User: The target is ribonuclease VapC from Opitutae, possibly a single domain of it, and the binder is a nanobody.

Target sequence: MTAHYHLDANVVLRFLRNDDPKQSPAAARLFARAKDGKVELSITAVTVAEIFYVLARIYKHARPEAASLILPLCQSAIVGVEQRHRVLDALHRVAKANVDFGDAYLAATAAEHGEQIASFDRDLQAFTDVTTVVPA

Starting nanobody: EVQLVESGGGLVQPGGSLRLSCTTSTSSIFFFEMGWYRQAPGKQRELVASIALALVTKYADSMKGRFTISRDNARNTVFLEMNNLTTEDTAVYYCNARSYTEDGDLIDYWGQGTQVTVSS

Modelled complex:
């Protein structure tokens, strides 16, 4: 049976950044094995959010840039992505509207269901395909 | 198999600028560390710049502030912007894609190179 691993944020970050002389090659080998079908890799939406925040807040990428760095990983057949369509929609929304991943994921979720958002955050009004209702 | 095609080389006067491009249609560049190397006649191939997947860059000391590497994963393209060129920058410039195999071996793929000539 093919081994199946659920990626944590740090493994993905070492792979993406190639910034550690031991961990980055190890991460790269793991992704190479997945590319060749020798292992299966999965990532949760929560872990995508963690990677986004580390890229944006720790490594100081602008939000659209951080999203653009994550997008190809989540589009790849190499990694199974929890709620892939929703995660991709959220990443595209971050790239376009310069919002946090959490807000974009909320908007992507509401849009997928044809439903409204309850929020005090006016920044969500940037998403014209969803209606944001401010609780009274 | 990764096939890399460089373009943008040519003849330029000292102090001039060039933008090199490297593109592949056979594989996504996302999973590779991309780089530019150069080789002048009678010299060894040397690193000019490299760029990781998350845009972490590395430059040879001699290119300080004159050269900028960037990548566009959507277009499978890597760029090298070269400014304030001198005759010492005359060389064949090679695009490089670097990754690991499943067995842990380091693999480099090379383009055919593009000539940059800096001359009055």
């Amino acid at each position: 049976m093919t081994a199946h691993y659920h990626l944590d944020a740090n493994v993905v970050l070492r792979f993406l950044r190639n910034d550690d002389p031991k961990q980055s090659p190890a991460a790269a080998r793991l992704f190479a094995r997945a590319k060749d079908g020798k292992v299966e890799l999965s990532i949760t939406a929560v872990t995508v959010a963690e990677i986004f925040y580390v890229l944006a807040r720790i490594y100081k990428h602008a939000r659209p840039e951080a999203a653009s760095l994550i997008l190809p990983l989540c589009q790849s057949a190499i990694v199974g992505v929890e709620q892939r369509h929703r995660v991709l929609d959220a990443l595209h929304r971050v790239a376009k509207a310069n919002v946090d991943f959490g807000d974009a994921y909320l908007a992507a979720t509401a849009a997928e269901h044809g439903e409204q958002i309850a929020s005090f955050d006016r920044d969500l009004q940037a998403f014209t395909d969803v209606t944001t209702v401010v609780p009274a | 198999e990764v096939q890399l095609v460089e373009s943008g080389g040519g003849l330029v006067q000292p102090g001039g600028s060039l933008r090199l491009s490297c593109t592949t249609s056979t594989s996504s560049i996302f999973f590779f560390e991309m780089g530019w190397y150069r080789q002048a006649p009678g010299k060894q191939r040397e690193l000019v710049a490299s760029i990781a997947l998350a845009l972490v860059t590395k430059y040879a000391d001699s290119m300080k502030g004159r050269f900028t590497i960037s990548r566009d994963n959507a277009r499978n393209t890597v760029f090298l912007e070269m400014n304030n060129l001198t005759t010492e920058d005359t060389a064949v410039y090679y695009c490089n894609a670097r990754s690991y195999t499943e067995d842990g071996d380091l693999i480099d793929y090379w383009g055919q190179g593009t000539q940059v000539t800096v001359s009055s």

Where do they meet?

Reply: The site is mostly helical. The nanobody's CDR1 and CDR2 loops cover a hydrophobic patch formed by target F15, L16, L69, P72, L73 and I78, with R17 and N18 alongside. CDR3 lies along a more polar stretch, from target P25 to D36. Numbering is sequential along each chain and follows no antibody scheme. All structures and outcomes here are computed predictions, untested by experiment.

User: Call the best design so far the parent. Its F31 rests against target F15, L73, S76 and I78, and its V56 against target R17. Which way does binding move with F31S and V56I together?

Reply: Predicted binding deteriorates sharply, and the variant has no reliable placement on the target. Serine probably leaves the hydrophobic patch poorly covered, though this pair alone cannot show which change is responsible.

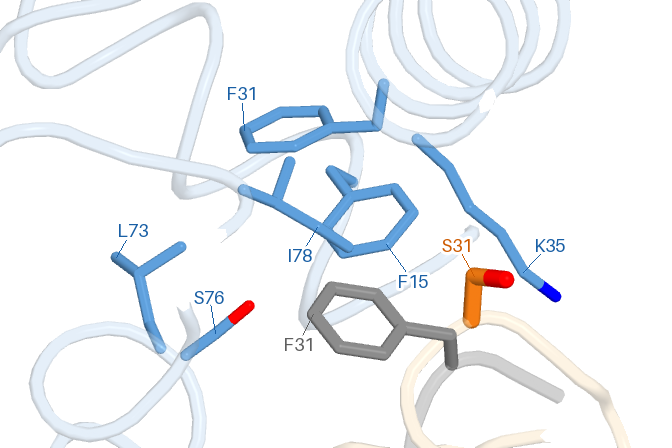
Binder F31S beside target F15, L73, S76 and I78, with the old side chain gray, the new one orange and target residues blue. Only one of the repeated predictions is pictured each time, with dashes for its possible hydrogen bonds; only those that persist from model to model count as bonds in the text.

User: Binder G104, in CDR3, only grazes target R29. Does binding rise after G104I?

Reply: No, it is predicted to fall, and the binding geometry becomes uncertain. The loop may need glycine's flexibility or small size.

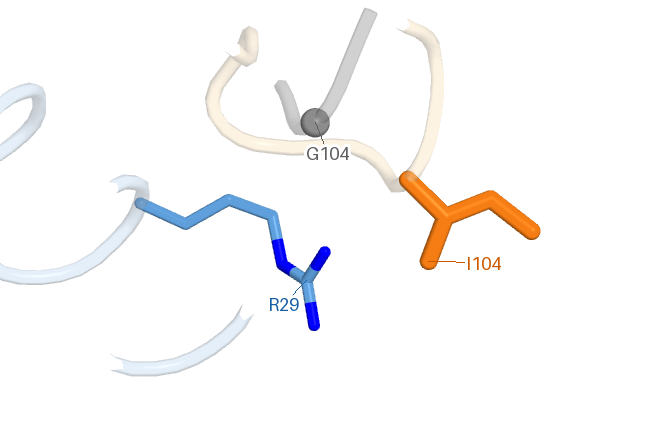
Binder G104I beside target R29.

User: In CDR2, A54 touches target L16 and R17 and forms a backbone-to-backbone hydrogen bond with L16. What does A54W do to binding?

Reply: It greatly weakens predicted binding, and no convincing complex emerges. With the backbones so close, there is probably no room for tryptophan.

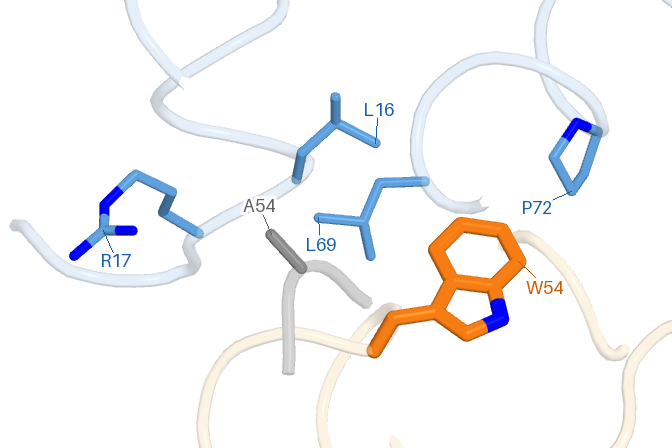
Binder A54W with target L16, R17, L69 and P72.

User: Binder T101, in CDR3, just brushes target A32. In which direction does T101A shift binding?

Reply: Neither way, by prediction, so the parent stays. Alanine brushes target A32 just as lightly, suggesting that this side chain contributes little.

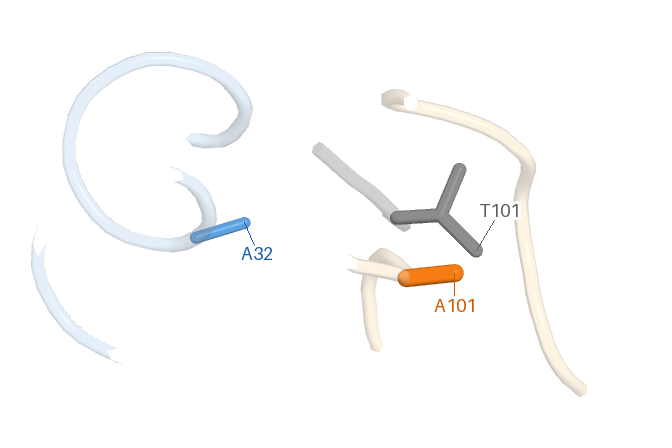
Binder T101A next to target A32.

User: Back to binder G104 and its faint contact with target R29. Does G104P raise binding?

Reply: No, computed binding falls, with no dependable pose. Proline and isoleucine both add bulk and restrict the backbone, and either effect could disturb the loop.

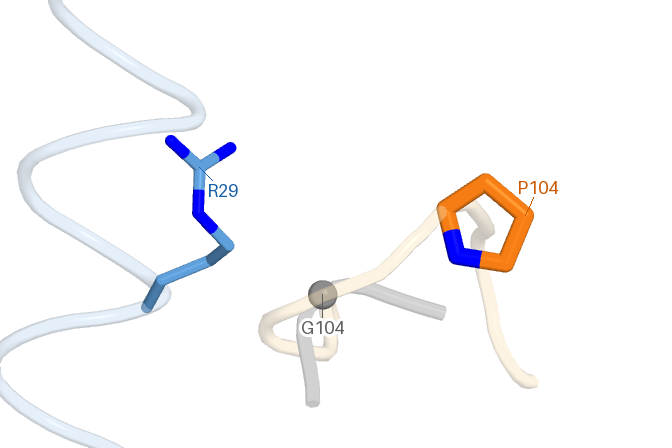
Binder G104P, overlaid on the parent's pose, near target R29.

User: In CDR3, Y100 lies against target P25, A28 and R29. What is the effect of Y100L?

Reply: Modelled binding weakens greatly, and the new contacts cannot be assigned with confidence. Leucine may fit this partly polar helix face poorly, lacking both tyrosine's broad ring and a polar tip.

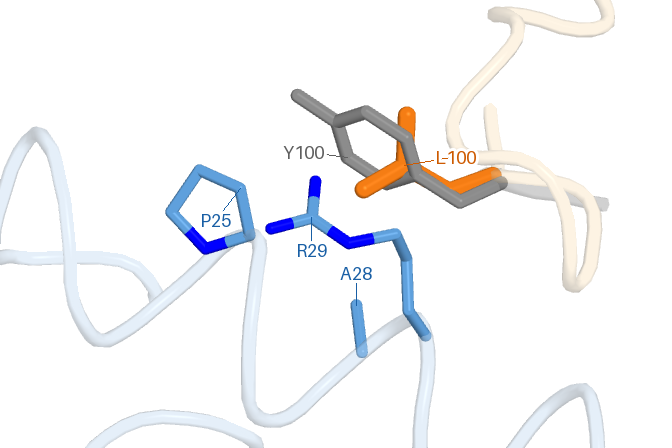
Binder Y100L with target P25, A28 and R29.

User: Which way does binding go with V56I alone, at the CDR2 position touching target R17?

Reply: It is predicted to deteriorate, leaving the pose in doubt. Even one extra carbon may crowd this contact. The loss is smaller than with F31S included, which suggests that F31S does harm of its own.

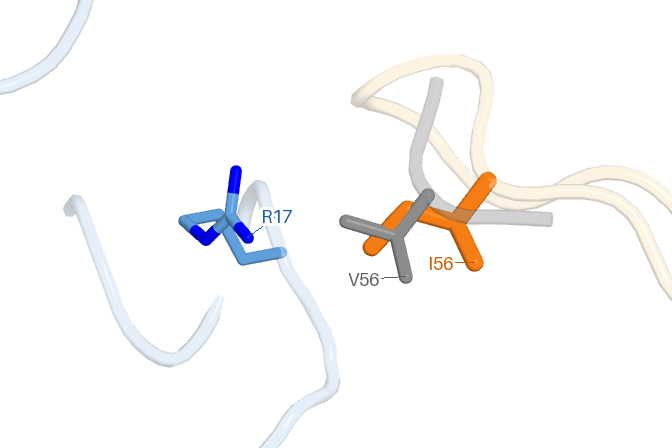
Binder V56I beside target R17.

User: The parent still has Y100 against target P25, A28 and R29. Does binding rise after Y100E?

Reply: Yes, predicted binding rises, and this variant becomes the parent. Glutamate keeps those contacts and adds a salt bridge to target R29. Binder E102 also stops packing against target D36 and forms a salt bridge with target K38. Better charge pairing, which leucine cannot offer, is the likely reason.

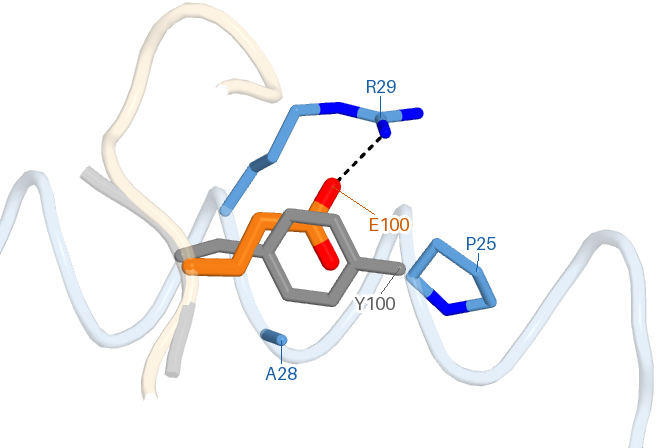
Binder Y100E with target P25, A28 and R29.

User: Binder E102 now touches target R33 and pairs with K38, but remains near the negative D36. What does E102S do?

Reply: It strengthens predicted binding and is carried forward with Y100E. Serine sits against target A32 and R33 and hydrogen bonds to D36 and K38. Those bonds, plus relief from charge repulsion, apparently outweigh the lost salt bridge.

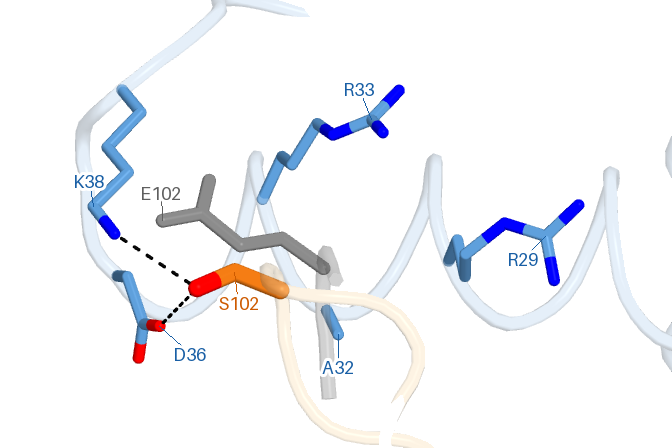
Binder E102S among target A32, R33, D36 and K38.

User: In CDR2, L55 leans on target E65 and L69. How does binding shift with L55G?

Reply: It deteriorates steeply in the prediction. Glycine makes no lasting target contact, and binder F31 loses target S76, although binder A52 gains target N18. Removing leucine probably costs hydrophobic packing and loosens the loop.

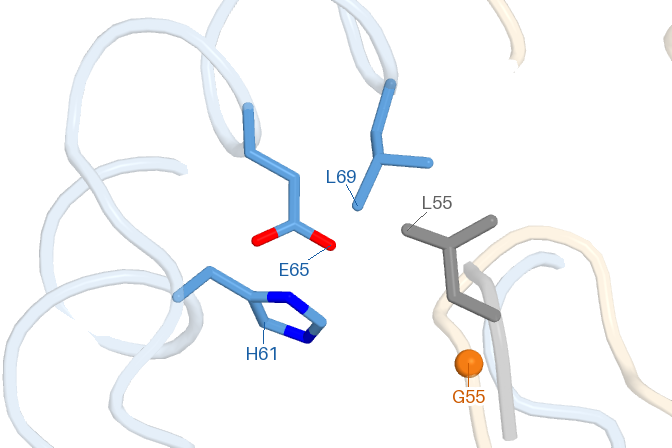
Binder L55G with target H61, E65 and L69.

User: In CDR1, F30 contacts target L16, L69 and P72, while binder L55 still meets target E65 and L69. Do F30L and L55I together raise binding?

Reply: No, it is expected to fall a long way, and no trustworthy pose emerges. Both replacements are hydrophobic, so shape seems to matter, but their effects cannot be separated.

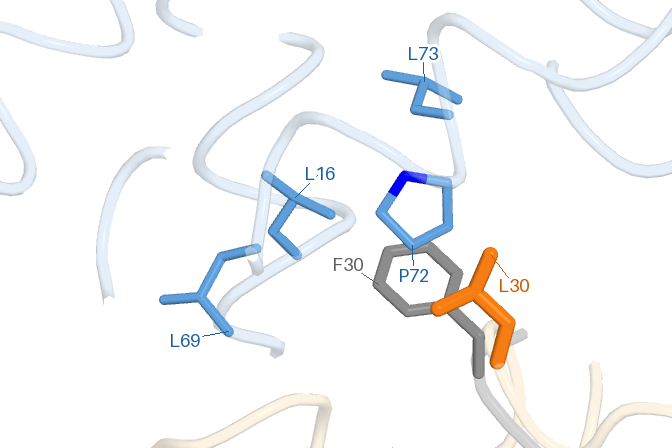
Binder F30L, overlaid on the parent's pose, with target L16, L69, P72 and L73.

User: Binder A52, in CDR2, rests on target R17. What does A52S do to binding?

Reply: It strengthens modelled binding, joining Y100E and E102S in the parent. Serine keeps the contact and adds hydrogen bonds to the backbone of target L16 and R17. Its hydroxyl likely secures the loop while adding little bulk.

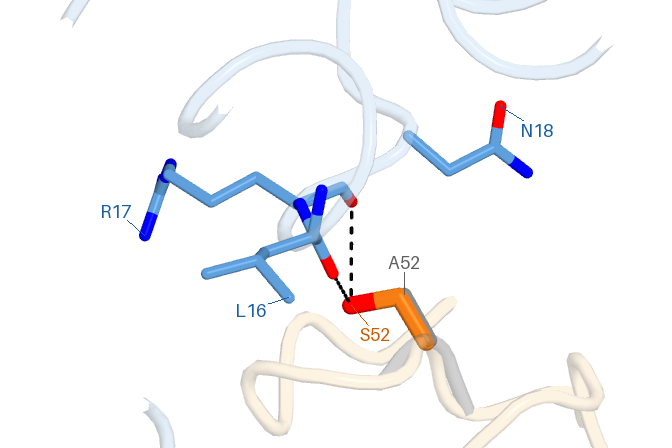
Binder A52S beside target L16, R17 and N18.

User: Binder S102 touches target A32 and R33 and hydrogen bonds to D36 and K38. Which direction does S102T take binding?

Reply: Predicted binding deteriorates sharply. Threonine touches target A32, R33 and D36, but the hydrogen bonds are gone. Its extra methyl group may turn the hydroxyl away from its partners.

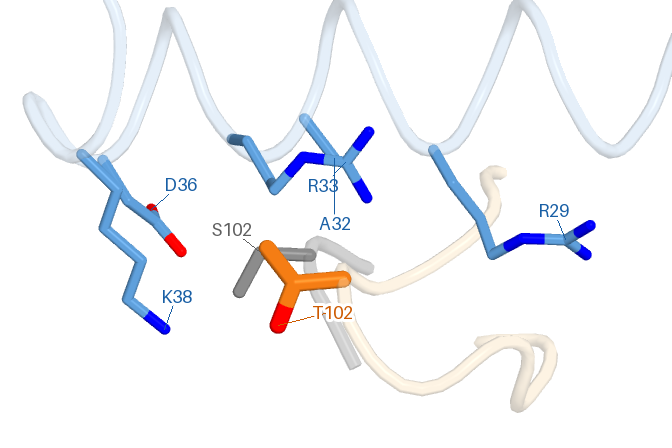
Binder S102T among target A32, R33, D36 and K38.

User: Binder S52 bonds to the backbone of target L16 and R17. Does binding rise with S52G?

Reply: No, computed binding falls heavily. Glycine has no stable target contact, and the hydrogen bonds from binder E33 to target N18 and from the binder L53 backbone to target L16 also disappear. A small side chain here seems to help position other interface residues.

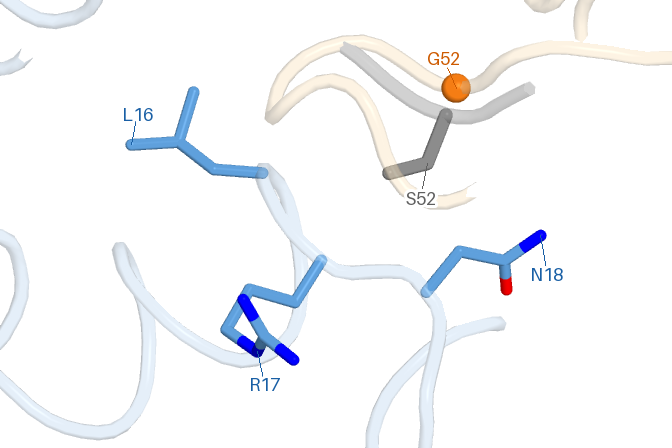
Binder S52G beside target L16, R17 and N18.

User: What does S102W do, replacing the binder serine that bonds to target D36 and K38?

Reply: It severely weakens predicted binding, leaving no credible pose. Tryptophan is probably too large, consistent with serine faring better than either glutamate or threonine.

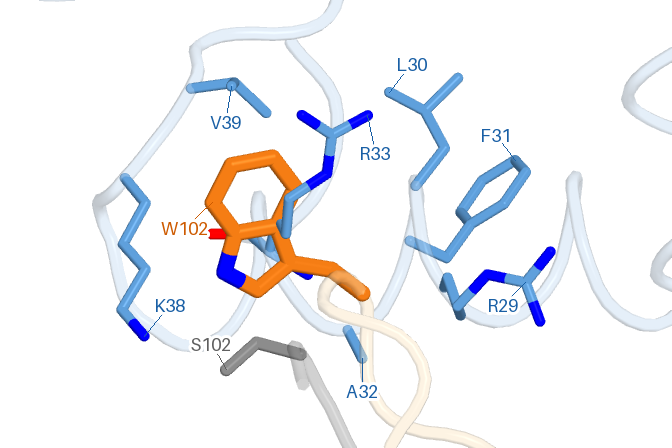
Binder S102W, overlaid on the parent's pose, near target R29, A32, R33 and K38.

User: Binder A54 sits against target L16 and R17, with its backbone bond to L16, and in this parent L55 touches target H61, E65 and L69. Which way does binding move with A54V plus L55N?

Reply: It is predicted to deteriorate greatly, and the nanobody's placement is unresolved. Valine may crowd the backbone contact, and asparagine may sacrifice hydrophobic packing. Either or both could account for the loss.

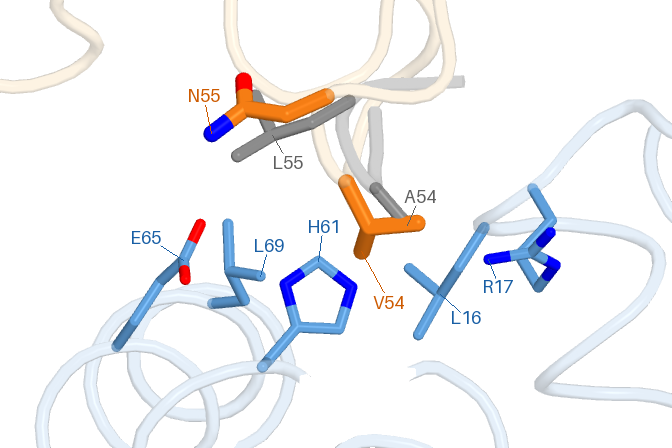
Binder A54V and L55N with target L16, R17, H61, E65 and L69.

User: In CDR2, L53 contacts target F15 and L16, with a backbone bond to L16. Binder E100 touches target A28 and forms a salt bridge with R29. Does binding rise after L53P and E100Y together?

Reply: Yes, it rises in the prediction, and both changes are kept. Proline retains the packing but, having no backbone NH, loses the hydrogen bond. Tyrosine gives up the salt bridge and covers target P25, A28 and R29. Elsewhere, binder F30 gains packing with target L73, binder E33 with target N18, and binder S102 with target D36 in place of A32.

Proline may hold CDR2 in a favorable shape. Since glutamate outperforms tyrosine in the earlier comparison, L53P is a plausible source of the gain, but no variant isolates it.

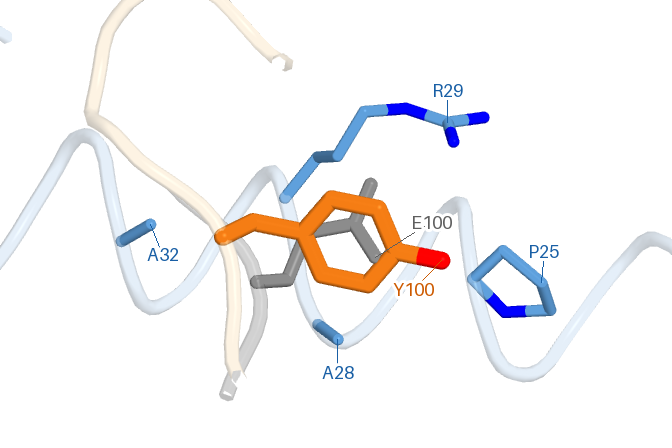
Binder E100Y with target P25, A28, R29 and A32.

User: Which design is best overall?

Reply: This latest parent, which carries A52S, L53P and E102S, with position 100 back to tyrosine. Its predicted binding is far better than the starting design's. The interface is modelled with confidence and includes a salt bridge from binder D103 to target K38.

Final nanobody: EVQLVESGGGLVQPGGSLRLSCTTSTSSIFFFEMGWYRQAPGKQRELVASISPALVTKYADSMKGRFTISRDNARNTVFLEMNNLTTEDTAVYYCNARSYTSDGDLIDYWGQGTQVTVSS

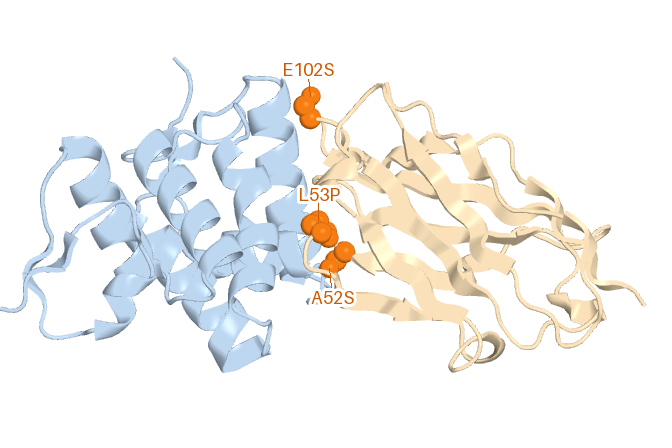
The whole final complex, with the target pale blue, the binder pale orange and side chains that differ from the start as orange spheres.

User: What does this target want from a binder?

Reply: The predictions favor closely fitted hydrophobic side chains over the target patch around F15, L16, L69 and L73, supplied by binder F30, F31 and L55. Along target L16 to N18, they favor a compact CDR2: serine at 52 to bond with the target backbone, alanine at 54 and valine at 56, with binder E33 bonding to N18. Proline at 53 is favored at least when introduced with tyrosine at 100.

In CDR3, position 100 suits either tyrosine lying on the target helix or glutamate pairing with target R29, but not leucine. Position 102 does best with serine, small and able to bond to target D36 and K38. Position 101 tolerates alanine, while 104 prefers glycine to isoleucine or proline.

The predictions argue against extra bulk at binder positions 54, 56 and 102, against glycine at 52 or 55, and against a negative charge close to target D36. Even conservative changes such as V56I and S102T reduce predicted binding.